A tyrosine sits on a loop of our target, the Rho-binding antiterminator from an unclassified Glaciecola. That loop, with neighbouring helical and strand residues, forms the site facing our antibody Fv. Every structure and binding outcome we discuss is computed, and none is measured.

Here is the target: MITCKAHDYLEIACMYRLRVRLYMLNGDLIEGLALDTTRTVDNQEAILLERDHDPIKIALIGIESMESITHNSYFSKVDISRV

And here is the starting antibody: VH: QVQLQQPGTDLVKPGASVKLSCKASGYTSTDPPVHWVKQRPGQGLEWIGNIISFIGLVNQNEKFKNKATLTVDKSSSTAYMHLSSLTSEDSAVYYCAIIDDDNSYWGQGTTLTVSS VL: DIVMTQSQKFMSTSVGDRVSVTCKASQNVDNYVAWYQQKPGQSPKALIYSASNRFSGVPDRFTGSGSGTDFTLTISDVQSEDLTEYFCEQHNVFPRTFGGGTKLEIK

The two are predicted to dock like this:
């Protein structure tokens, strides 16, 4: 279940081009530059990350938490979805 | 840069409400978060919450969810904290602060006294 | 909520000494700890963010270190104006939480 504030923090990350680390529910870590909010081909809400000039869409429902590697005044680590 | 102005004191009766102000200069449409912090005499600092005005996002300490309400009037560049159902436990200095990448800006604090 | 513990409320030191103020988090906060200075009758002032990064204008005699749960603010060559109170704060997750404070006093 996507948290009520998740979209706001994803918007902040994309607006300021923050480099983020996504803690995935499956245990994986994904890092990249936050580019935009978008949707997957299966119409799930997603964030677009840039990884070595290779953008990737990550479905929000698969993200447990987002950490900003880029220092900023808004957040360090926030929940995106929970069981 | 940013400067924060708070009234120095406020005296209120138990059970009443109060609206504390924090006037910012240098504030823009992409303003950084405004934090609110409580400090009782001889005790530490307690984070109440913050507000990010450009998207209307409030992050609030659950301890204060029925006590404090954070708002911003963008036209006057003034942040507000409304405290309700005041008791002697609410007597404290209340600070507003903006902490950006390089600097922290703190108001001088409002000393709130709740007395019968 | 993450509890930040400063086990020493008071510490004695002398001008010119080196002193270390410690702070322990109740769970891992990575490096997301800040340090604040507060002089009597004044608002807090931020010194350090993310464990070791100084805010602009903070003298280099203030150094922060640590990660995980154990954090330290070290003051080298203590000056008389440094004899005041210091708070740690975690900014890893909401709510942000402060330590109880450590007051440095003249020995």
């Amino acid at each position: 279940m996507i948290t009520c504030k998740a979209h706001d923090y994803l918007e902040i990350a994309c607006m300021y081009r923050l480099r983020v680390r996504l803690y995935m529910l499956n245990g994986d870590l994904i890092e990249g530059l936050a580019l935009d909010t978008t949707r997957t081909v299966d119409n799930q809400e997603a964030i677009l990350l840039e990884r070595d000039h290779d953008p990737i869409k990550i479905a929000l429902i698969g993200i447990e938490s987002m950490e900003s590697i880029t220092h900023n005044s808004y957040f360090s680590k926030v929940d995106i979805s929970r069981v | 840069q940013v400067q924060l102005q708070q009234p120095g004191t406020d005296l209120v009766k138990p059970g009443a409400s109060v609206k504390l102000s924090c006037k910012a200069s240098g504030y823009t449409s992409t303003d950084p978060p405004v934090h609110w912090v409580k400090q009782r005499p001889g005790q530490g600092l307690e984070w109440i919450g913050n507000i990010i005005s450009f998207i209307g996002l409030v992050n609030q300490n659950e301890k204060f969810k029925n006590k404090a309400t954070l708002t911003v009037d963008k036209s006057s560049s003034t942040a507000y904290m409304h405290l309700s159902s005041l008791t002697s436990e609410d007597s404290a200095v209340y600070y507003c602060a903006i902490i950006d990448d390089d600097n922290s800006y703190w108001g001088q604090g409002t000393t709130l006294t709740v007395s019968s | 909520d993450i509890v930040m513990t400063q086990s020493q409320k008071f510490m004695s030191t002398s001008v010119g000494d080196r002193v270390s103020v410690t702070c322990k988090a109740s769970q891992n906060v990575d490096n997301y700890v800040a340090w604040y200075q507060q002089k009597p009758g004044q608002s807090p002032k931020a010194l350090i963010y993310s464990a070791s990064n100084r805010f602009s204008g903070v003298p280099d005699r203030f150094t922060g270190s640590g990660s995980g749960t154990d954090f330290t603010l070290t003051i080298s060559d203590v000056q008389s104006e440094d004899l005041t109170e210091y708070f740690c704060e975690q900014h890893n997750v909401f709510p942000r939480t402060f330590g109880g404070g450590t007051k440095l006093e003249i020995k």

Numbering runs sequentially along each chain, without an antibody numbering scheme. The tyrosine is Y74, and target residues like it carry no chain label. Each step modifies the running best, initially this antibody.

## Step 1: Both third loops

We begin with heavy-chain D101Y and light-chain N92R/F94Y. The aspartate rests against H71, the asparagine pairs backbone to backbone with K77, and the phenylalanine lies against Y9.

This form is predicted to perform far worse than the running best. No reliable bound arrangement emerges. Arginine near K77 might be repelled, but we cannot single out one replacement.

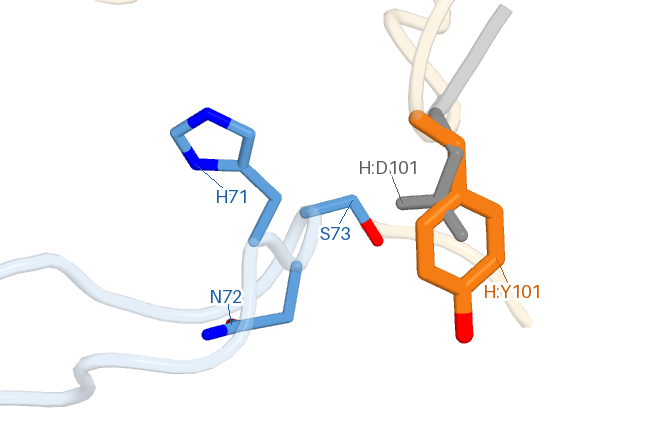
Heavy-chain D101Y beside H71, N72 and S73, with the old side chain gray, the new one orange and target residues blue. These views use one predicted model apiece and draw its polar contacts as dashes; the text goes by what most predictions agree on, which may be fewer bonds.

## Step 2: An isoleucine, an aspartate and an asparagine

Next come heavy-chain I55N and light-chain D30Y/N92G. The isoleucine contacts D8 and I12, the aspartate sits near the like-charged E67, and the asparagine pairs with K77.

The variant keeps roughly the same predicted affinity, and we leave it behind. Heavy-chain N55 only grazes I12, and light-chain Y30 grazes Y23 and K77. Glycine preserves the backbone bond, which needs no side chain. Relief of repulsion may offset lost packing.

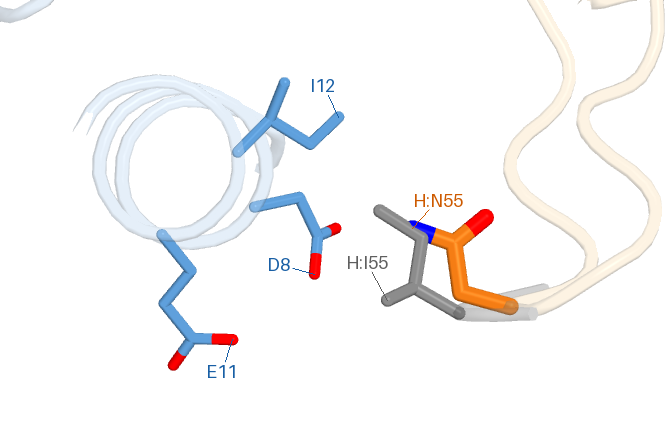
Heavy-chain I55N near D8, E11 and I12.

## Step 3: Two isoleucines

Consider heavy-chain I52N/I55V. The first isoleucine leans on Y74, the second on D8 and I12.

The variant shows much poorer predicted binding and cannot be placed with confidence. Both replacements remove hydrophobic surface, which may be the cost.

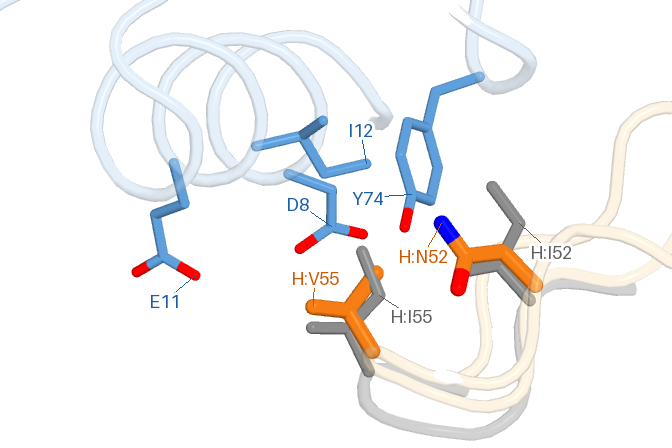
Heavy-chain I52N/I55V with D8, E11, I12 and Y74.

## Step 4: Near the two tyrosines

Now we combine heavy-chain D31N with light-chain F94T. The aspartate hardly reaches Y74, while the phenylalanine contacts Y9.

Computed affinity falls sharply, leaving no dependable pose. Losing the aromatic ring is a plausible cause, though this pair cannot establish it.

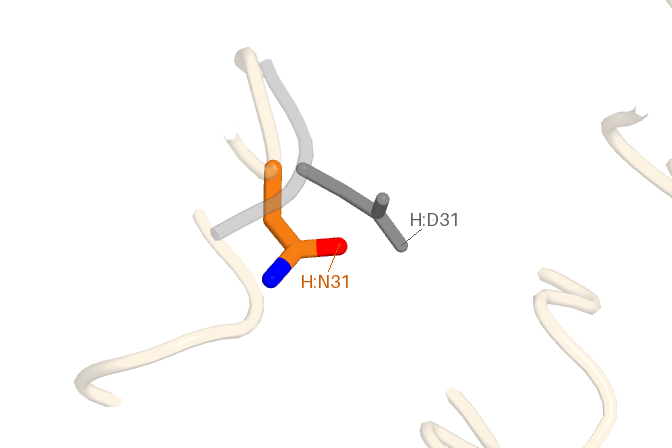
Heavy-chain D31N, with no target residue close enough to draw.

## Step 5: Helix and histidine contacts

Take heavy-chain I55F/D101Y with light-chain Y49K. The isoleucine meets D8 and I12, and both the aspartate and the framework tyrosine touch H71.

With these installed, we expect an inferior binder. The pose is again uncertain, so contacts offer no explanation.

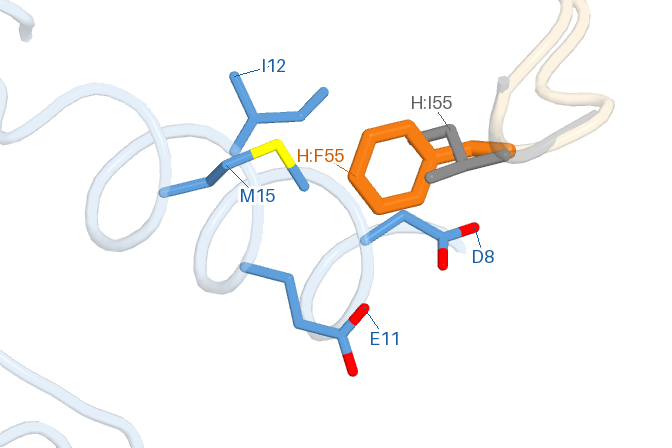
Heavy-chain I55F near D8, E11, I12 and M15.

## Step 6: Opposite K77

Light-chain N92L replaces the asparagine whose backbone bonds to that of K77.

This form is predicted to outperform the running best, and takes its place. Leucine keeps the bond and adds packing against K77, although light-chain H91 loses one hydrogen bond to S76. Lysine has a long hydrocarbon stem, and covering it probably explains the gain.

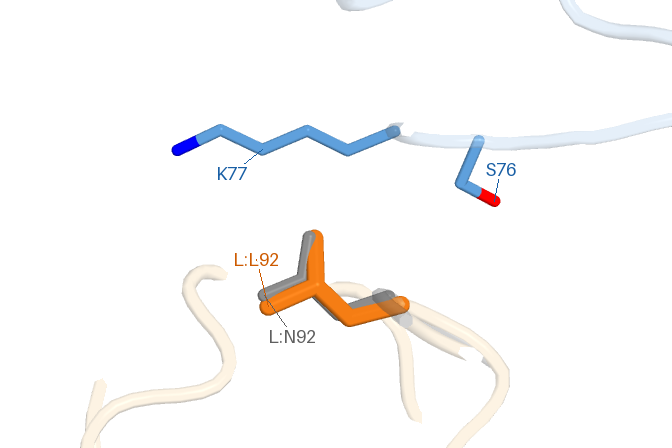
Light-chain N92L beside S76 and K77.

## Step 7: Two amides

In heavy-chain N59Q/D101N, we replace an asparagine hydrogen-bonded to Y9 and the aspartate against H71.

The variant gains predicted affinity, and both replacements carry forward. The longer glutamine retains the bond and also packs against Y9. The new asparagine stays on H71, and heavy-chain D31 acquires a backbone hydrogen bond to Y74. Added packing or the removed charge could be responsible.

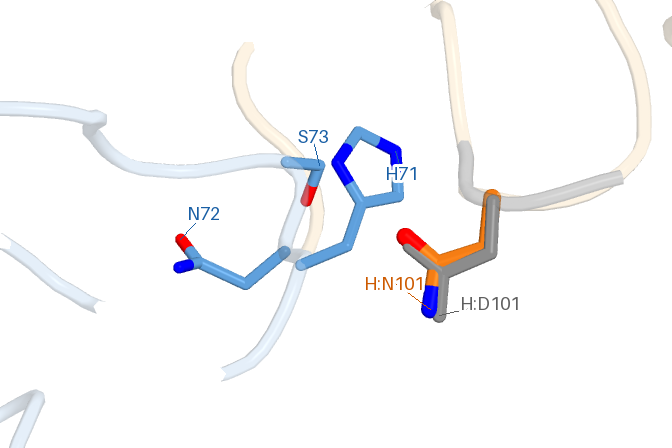
Heavy-chain D101N beside H71, N72 and S73.

## Step 8: Moving a branch

Heavy-chain I99L changes a residue that only brushes S73.

The variant shows poorer modelled binding. Leucine brushes S73 too, but heavy-chain D31 loses its bond to Y74 and heavy-chain N101 its packing on H71, while light-chain H91 regains a bond to S76. The different branching may shift the surrounding loops.

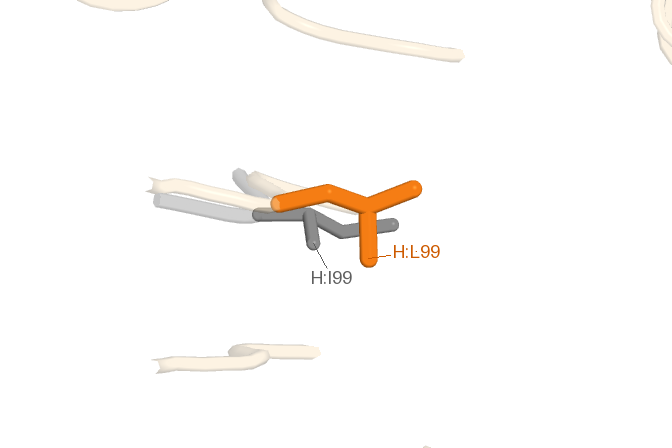
Heavy-chain I99L, with no target residue within drawing range.

## Step 9: Three backbone partners

We try heavy-chain D31N with light-chain H91N/L92S. The old residues make backbone hydrogen bonds with Y74, S76 and K77 respectively, and the leucine also covers K77.

Predicted affinity falls. Both light-chain bonds survive, but serine gives up the packing, and heavy-chain N31 merely skims Y74. This fits a role for the leucine, without isolating it.

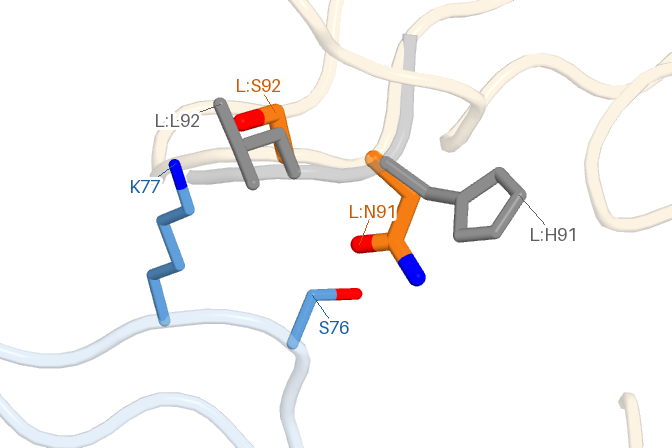
Light-chain H91N/L92S beside S76 and K77.

## Step 10: A ring by the lysine

Light-chain L92H replaces that same leucine, bonded to and packed against K77.

With histidine installed, the model predicts a far inferior binder, with no trustworthy pose. Asparagine, glycine and serine all allowed the backbone bond, so the rigid, polar ring may simply fit badly.

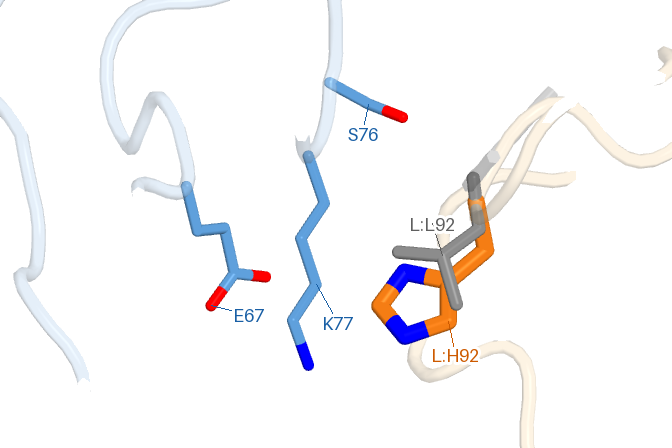
Light-chain L92H with E67, S76 and K77.

## Step 11: A lysine and a tyrosine

Here we pair heavy-chain I55K with light-chain H91Y. The isoleucine now contacts I12, and the histidine makes a backbone bond to S76.

This form is predicted to perform on a par with the running best, which stays. Lysine forms a salt bridge with E11, and tyrosine keeps the S76 bond. Heavy-chain F54 trades Y74 for E11 and I12, and light-chain F94 leaves F75. Gains and losses may cancel.

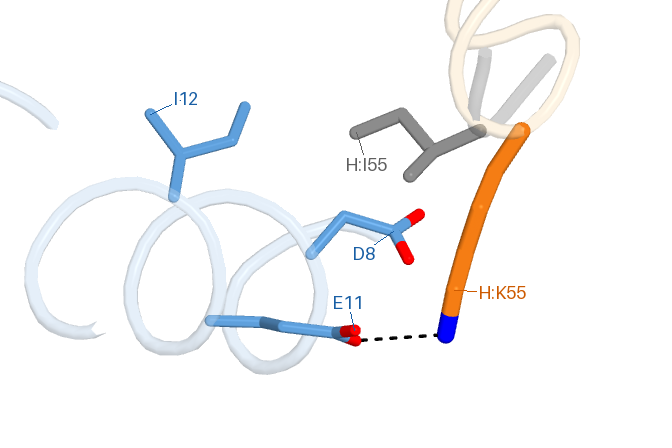
Heavy-chain I55K facing D8, E11 and I12.

## Step 12: Redistributing charge

Now take heavy-chain D31N/I55K with light-chain R96Y. The aspartate has its backbone bond to Y74, the isoleucine touches I12, and the arginine has no steady target contact.

The variant gains computed affinity and becomes the running best. Heavy-chain K55 bridges both D8 and E11 and packs along them and I12, suiting a patch that is both acidic and hydrophobic. Heavy-chain N31 keeps the Y74 bond, and light-chain Y96 lightly touches Y74, F75 and S76. Since the lysine brought no net gain in step 11, credit belongs to the combination.

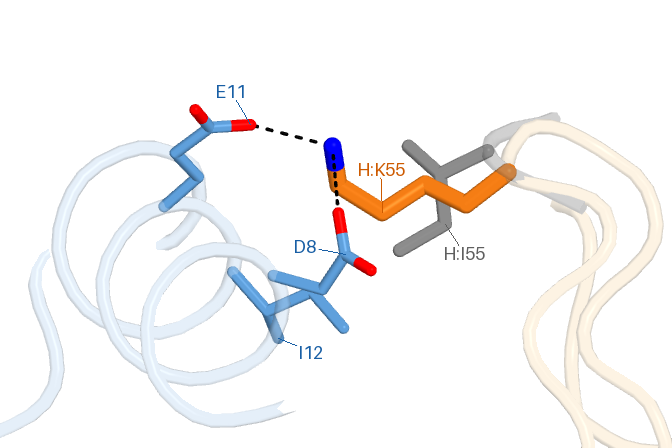
Heavy-chain I55K alongside D8, E11 and I12.

## Step 13: A proline

Light-chain Y32P replaces a tyrosine that hydrogen-bonds to E67 and rests on E67 and S76.

The variant shows poorer predicted binding. Proline touches only S76. Light-chain F94 picks up Y9, and heavy-chain K55 slips off I12. Losing the E67 contacts is the likely cost, though proline may also strain the loop.

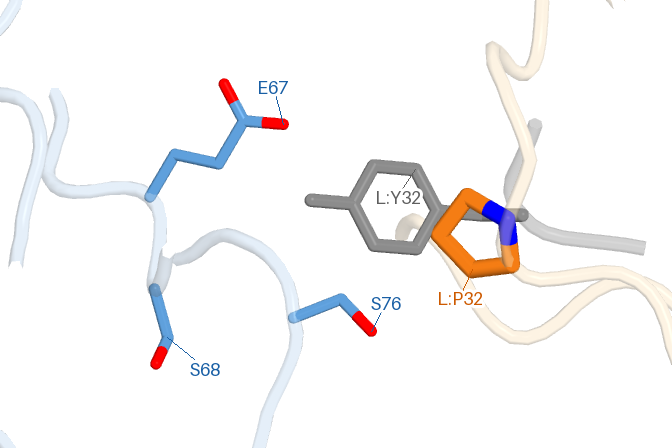
Light-chain Y32P with E67, S68 and S76.

## Step 14: Beside S73

Heavy-chain D100T changes an aspartate that scarcely meets S73.

Expected affinity stays about level, so we keep the aspartate. Threonine is equally peripheral, suggesting this charge matters little. Light-chain F94 and heavy-chain K55 shift as in step 13, so those shifts hardly explain that step's loss.

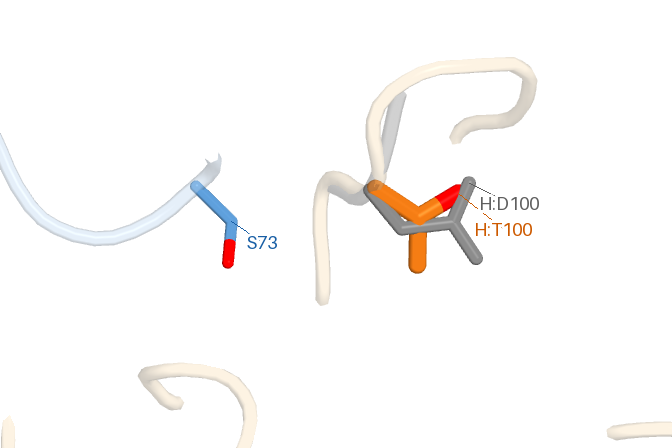
Heavy-chain D100T near S73.

## Step 15: Arginine by Y9

Heavy-chain Q59R replaces the glutamine that bonds to and packs against Y9.

With arginine installed, we predict a much weaker binder. The packing remains, but the hydrogen bond goes, and the same two shifts recur. The missing bond probably matters, and positive charge near K5 may add to the penalty.

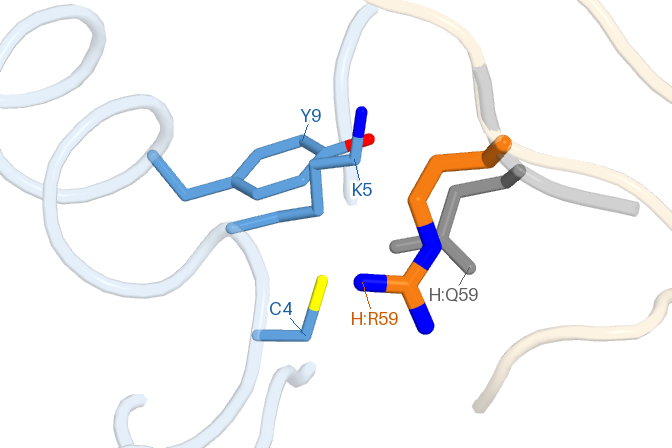
Heavy-chain Q59R with C4, K5 and Y9.

## Step 16: Valine by H71

Heavy-chain N101V replaces the asparagine resting on H71.

This form is modelled as roughly equal to the running best and is not adopted. Valine keeps the packing and adds a backbone bond to H71, while heavy-chain K55 loses I12. The position apparently accepts polar and nonpolar side chains of modest size.

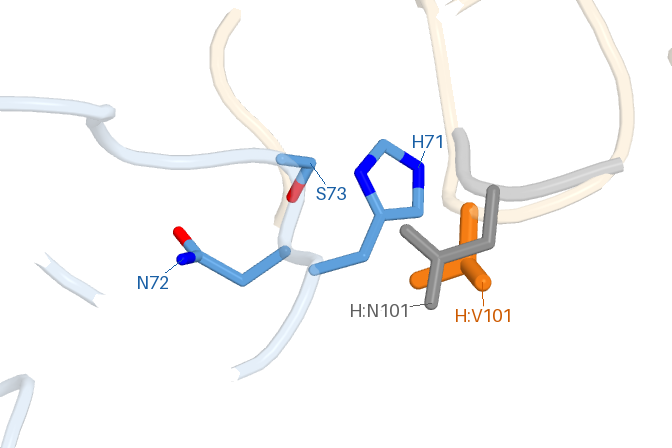
Heavy-chain N101V beside H71, N72 and S73.

## Step 17: Aromatics along the helix

Consider heavy-chain P32T/K55Y/Q59W. The proline grazes S73 and Y74, the lysine bridges D8 and E11 and touches I12, and the glutamine holds Y9.

The variant loses a great deal of predicted affinity. Threonine changes little, tyrosine keeps only I12, and tryptophan contacts K5 instead of Y9. Heavy-chain N31 gains Y16, while heavy-chain F54 loses M15. The vanished salt bridges and Y9 bond probably outweigh the new contacts.

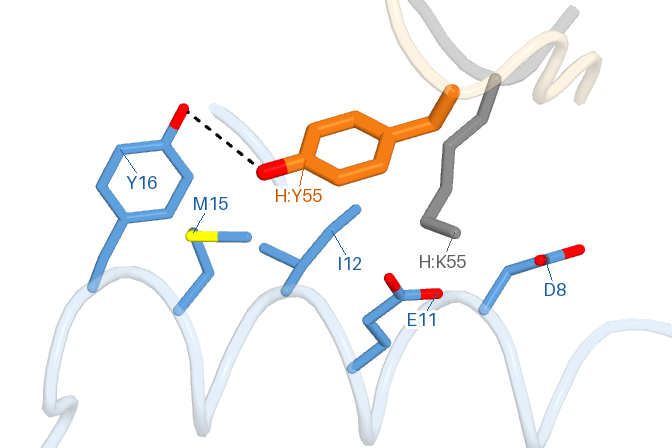
Heavy-chain K55Y with D8, E11, I12, M15 and Y16.

## Step 18: An alanine and a histidine

We pair heavy-chain I52A with light-chain S50H. The isoleucine lies against Y74, and the serine just reaches H71.

The variant shows poorer computed binding. Alanine still touches Y74, and histidine packs against H71. Heavy-chain F54 gains contact with D8 and E11 as heavy-chain K55 loses packing on D8 and I12. Alanine may leave too little bulk, but neither replacement is tested alone.

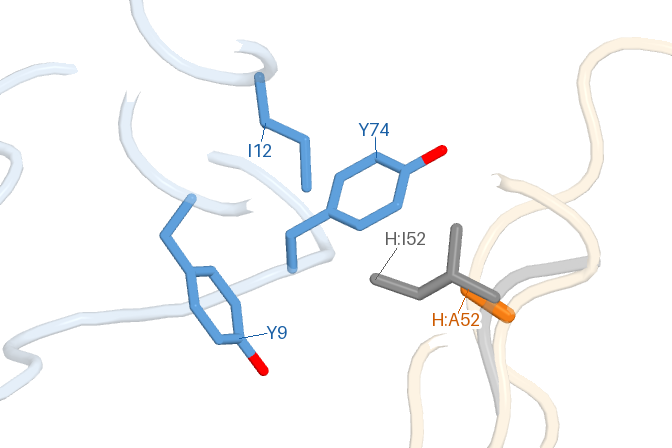
Heavy-chain I52A with Y9, I12 and Y74.

## What this target wants

The best design comes from step 12 and carries heavy-chain D31N/I55K/N59Q/D101N and light-chain N92L/R96Y. Its modelled interface is confident, and its predicted binding is far better than at the start.

Here is its sequence: VH: QVQLQQPGTDLVKPGASVKLSCKASGYTSTNPPVHWVKQRPGQGLEWIGNIISFKGLVQQNEKFKNKATLTVDKSSSTAYMHLSSLTSEDSAVYYCAIIDNDNSYWGQGTTLTVSS VL: DIVMTQSQKFMSTSVGDRVSVTCKASQNVDNYVAWYQQKPGQSPKALIYSASNRFSGVPDRFTGSGSGTDFTLTISDVQSEDLTEYFCEQHLVFPYTFGGGTKLEIK

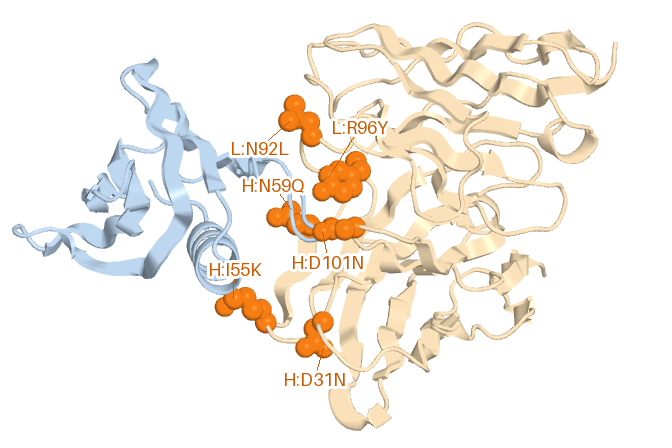
The final complex, with the target pale blue, the binder pale orange and the changed side chains as orange spheres.

The predictions favor hydrophobic cover for Y74, supplied by heavy-chain P33, I52 and F54. Along the helix, they favor heavy-chain K55 against D8 and E11, at least with its step 12 partners, and an amide at heavy-chain 59, as in the retained glutamine, bonding to Y9. Heavy-chain L57 and V58, never varied, add packing and a backbone bond around K5.

On the light chain, they favor Y32 against E67 and L92 against K77, the only gain traced to a single replacement. Light-chain F94, finally resting on F75 and V78, seems worth keeping, though it only ever changes in company.

The predictions argue against arginine at heavy-chain 59, leucine at heavy-chain 99, proline at light-chain 32 and histidine at light-chain 92. Less certainly, they also argue against shrinking heavy-chain I52 or putting aromatic rings at heavy-chain 55, 59 or 101.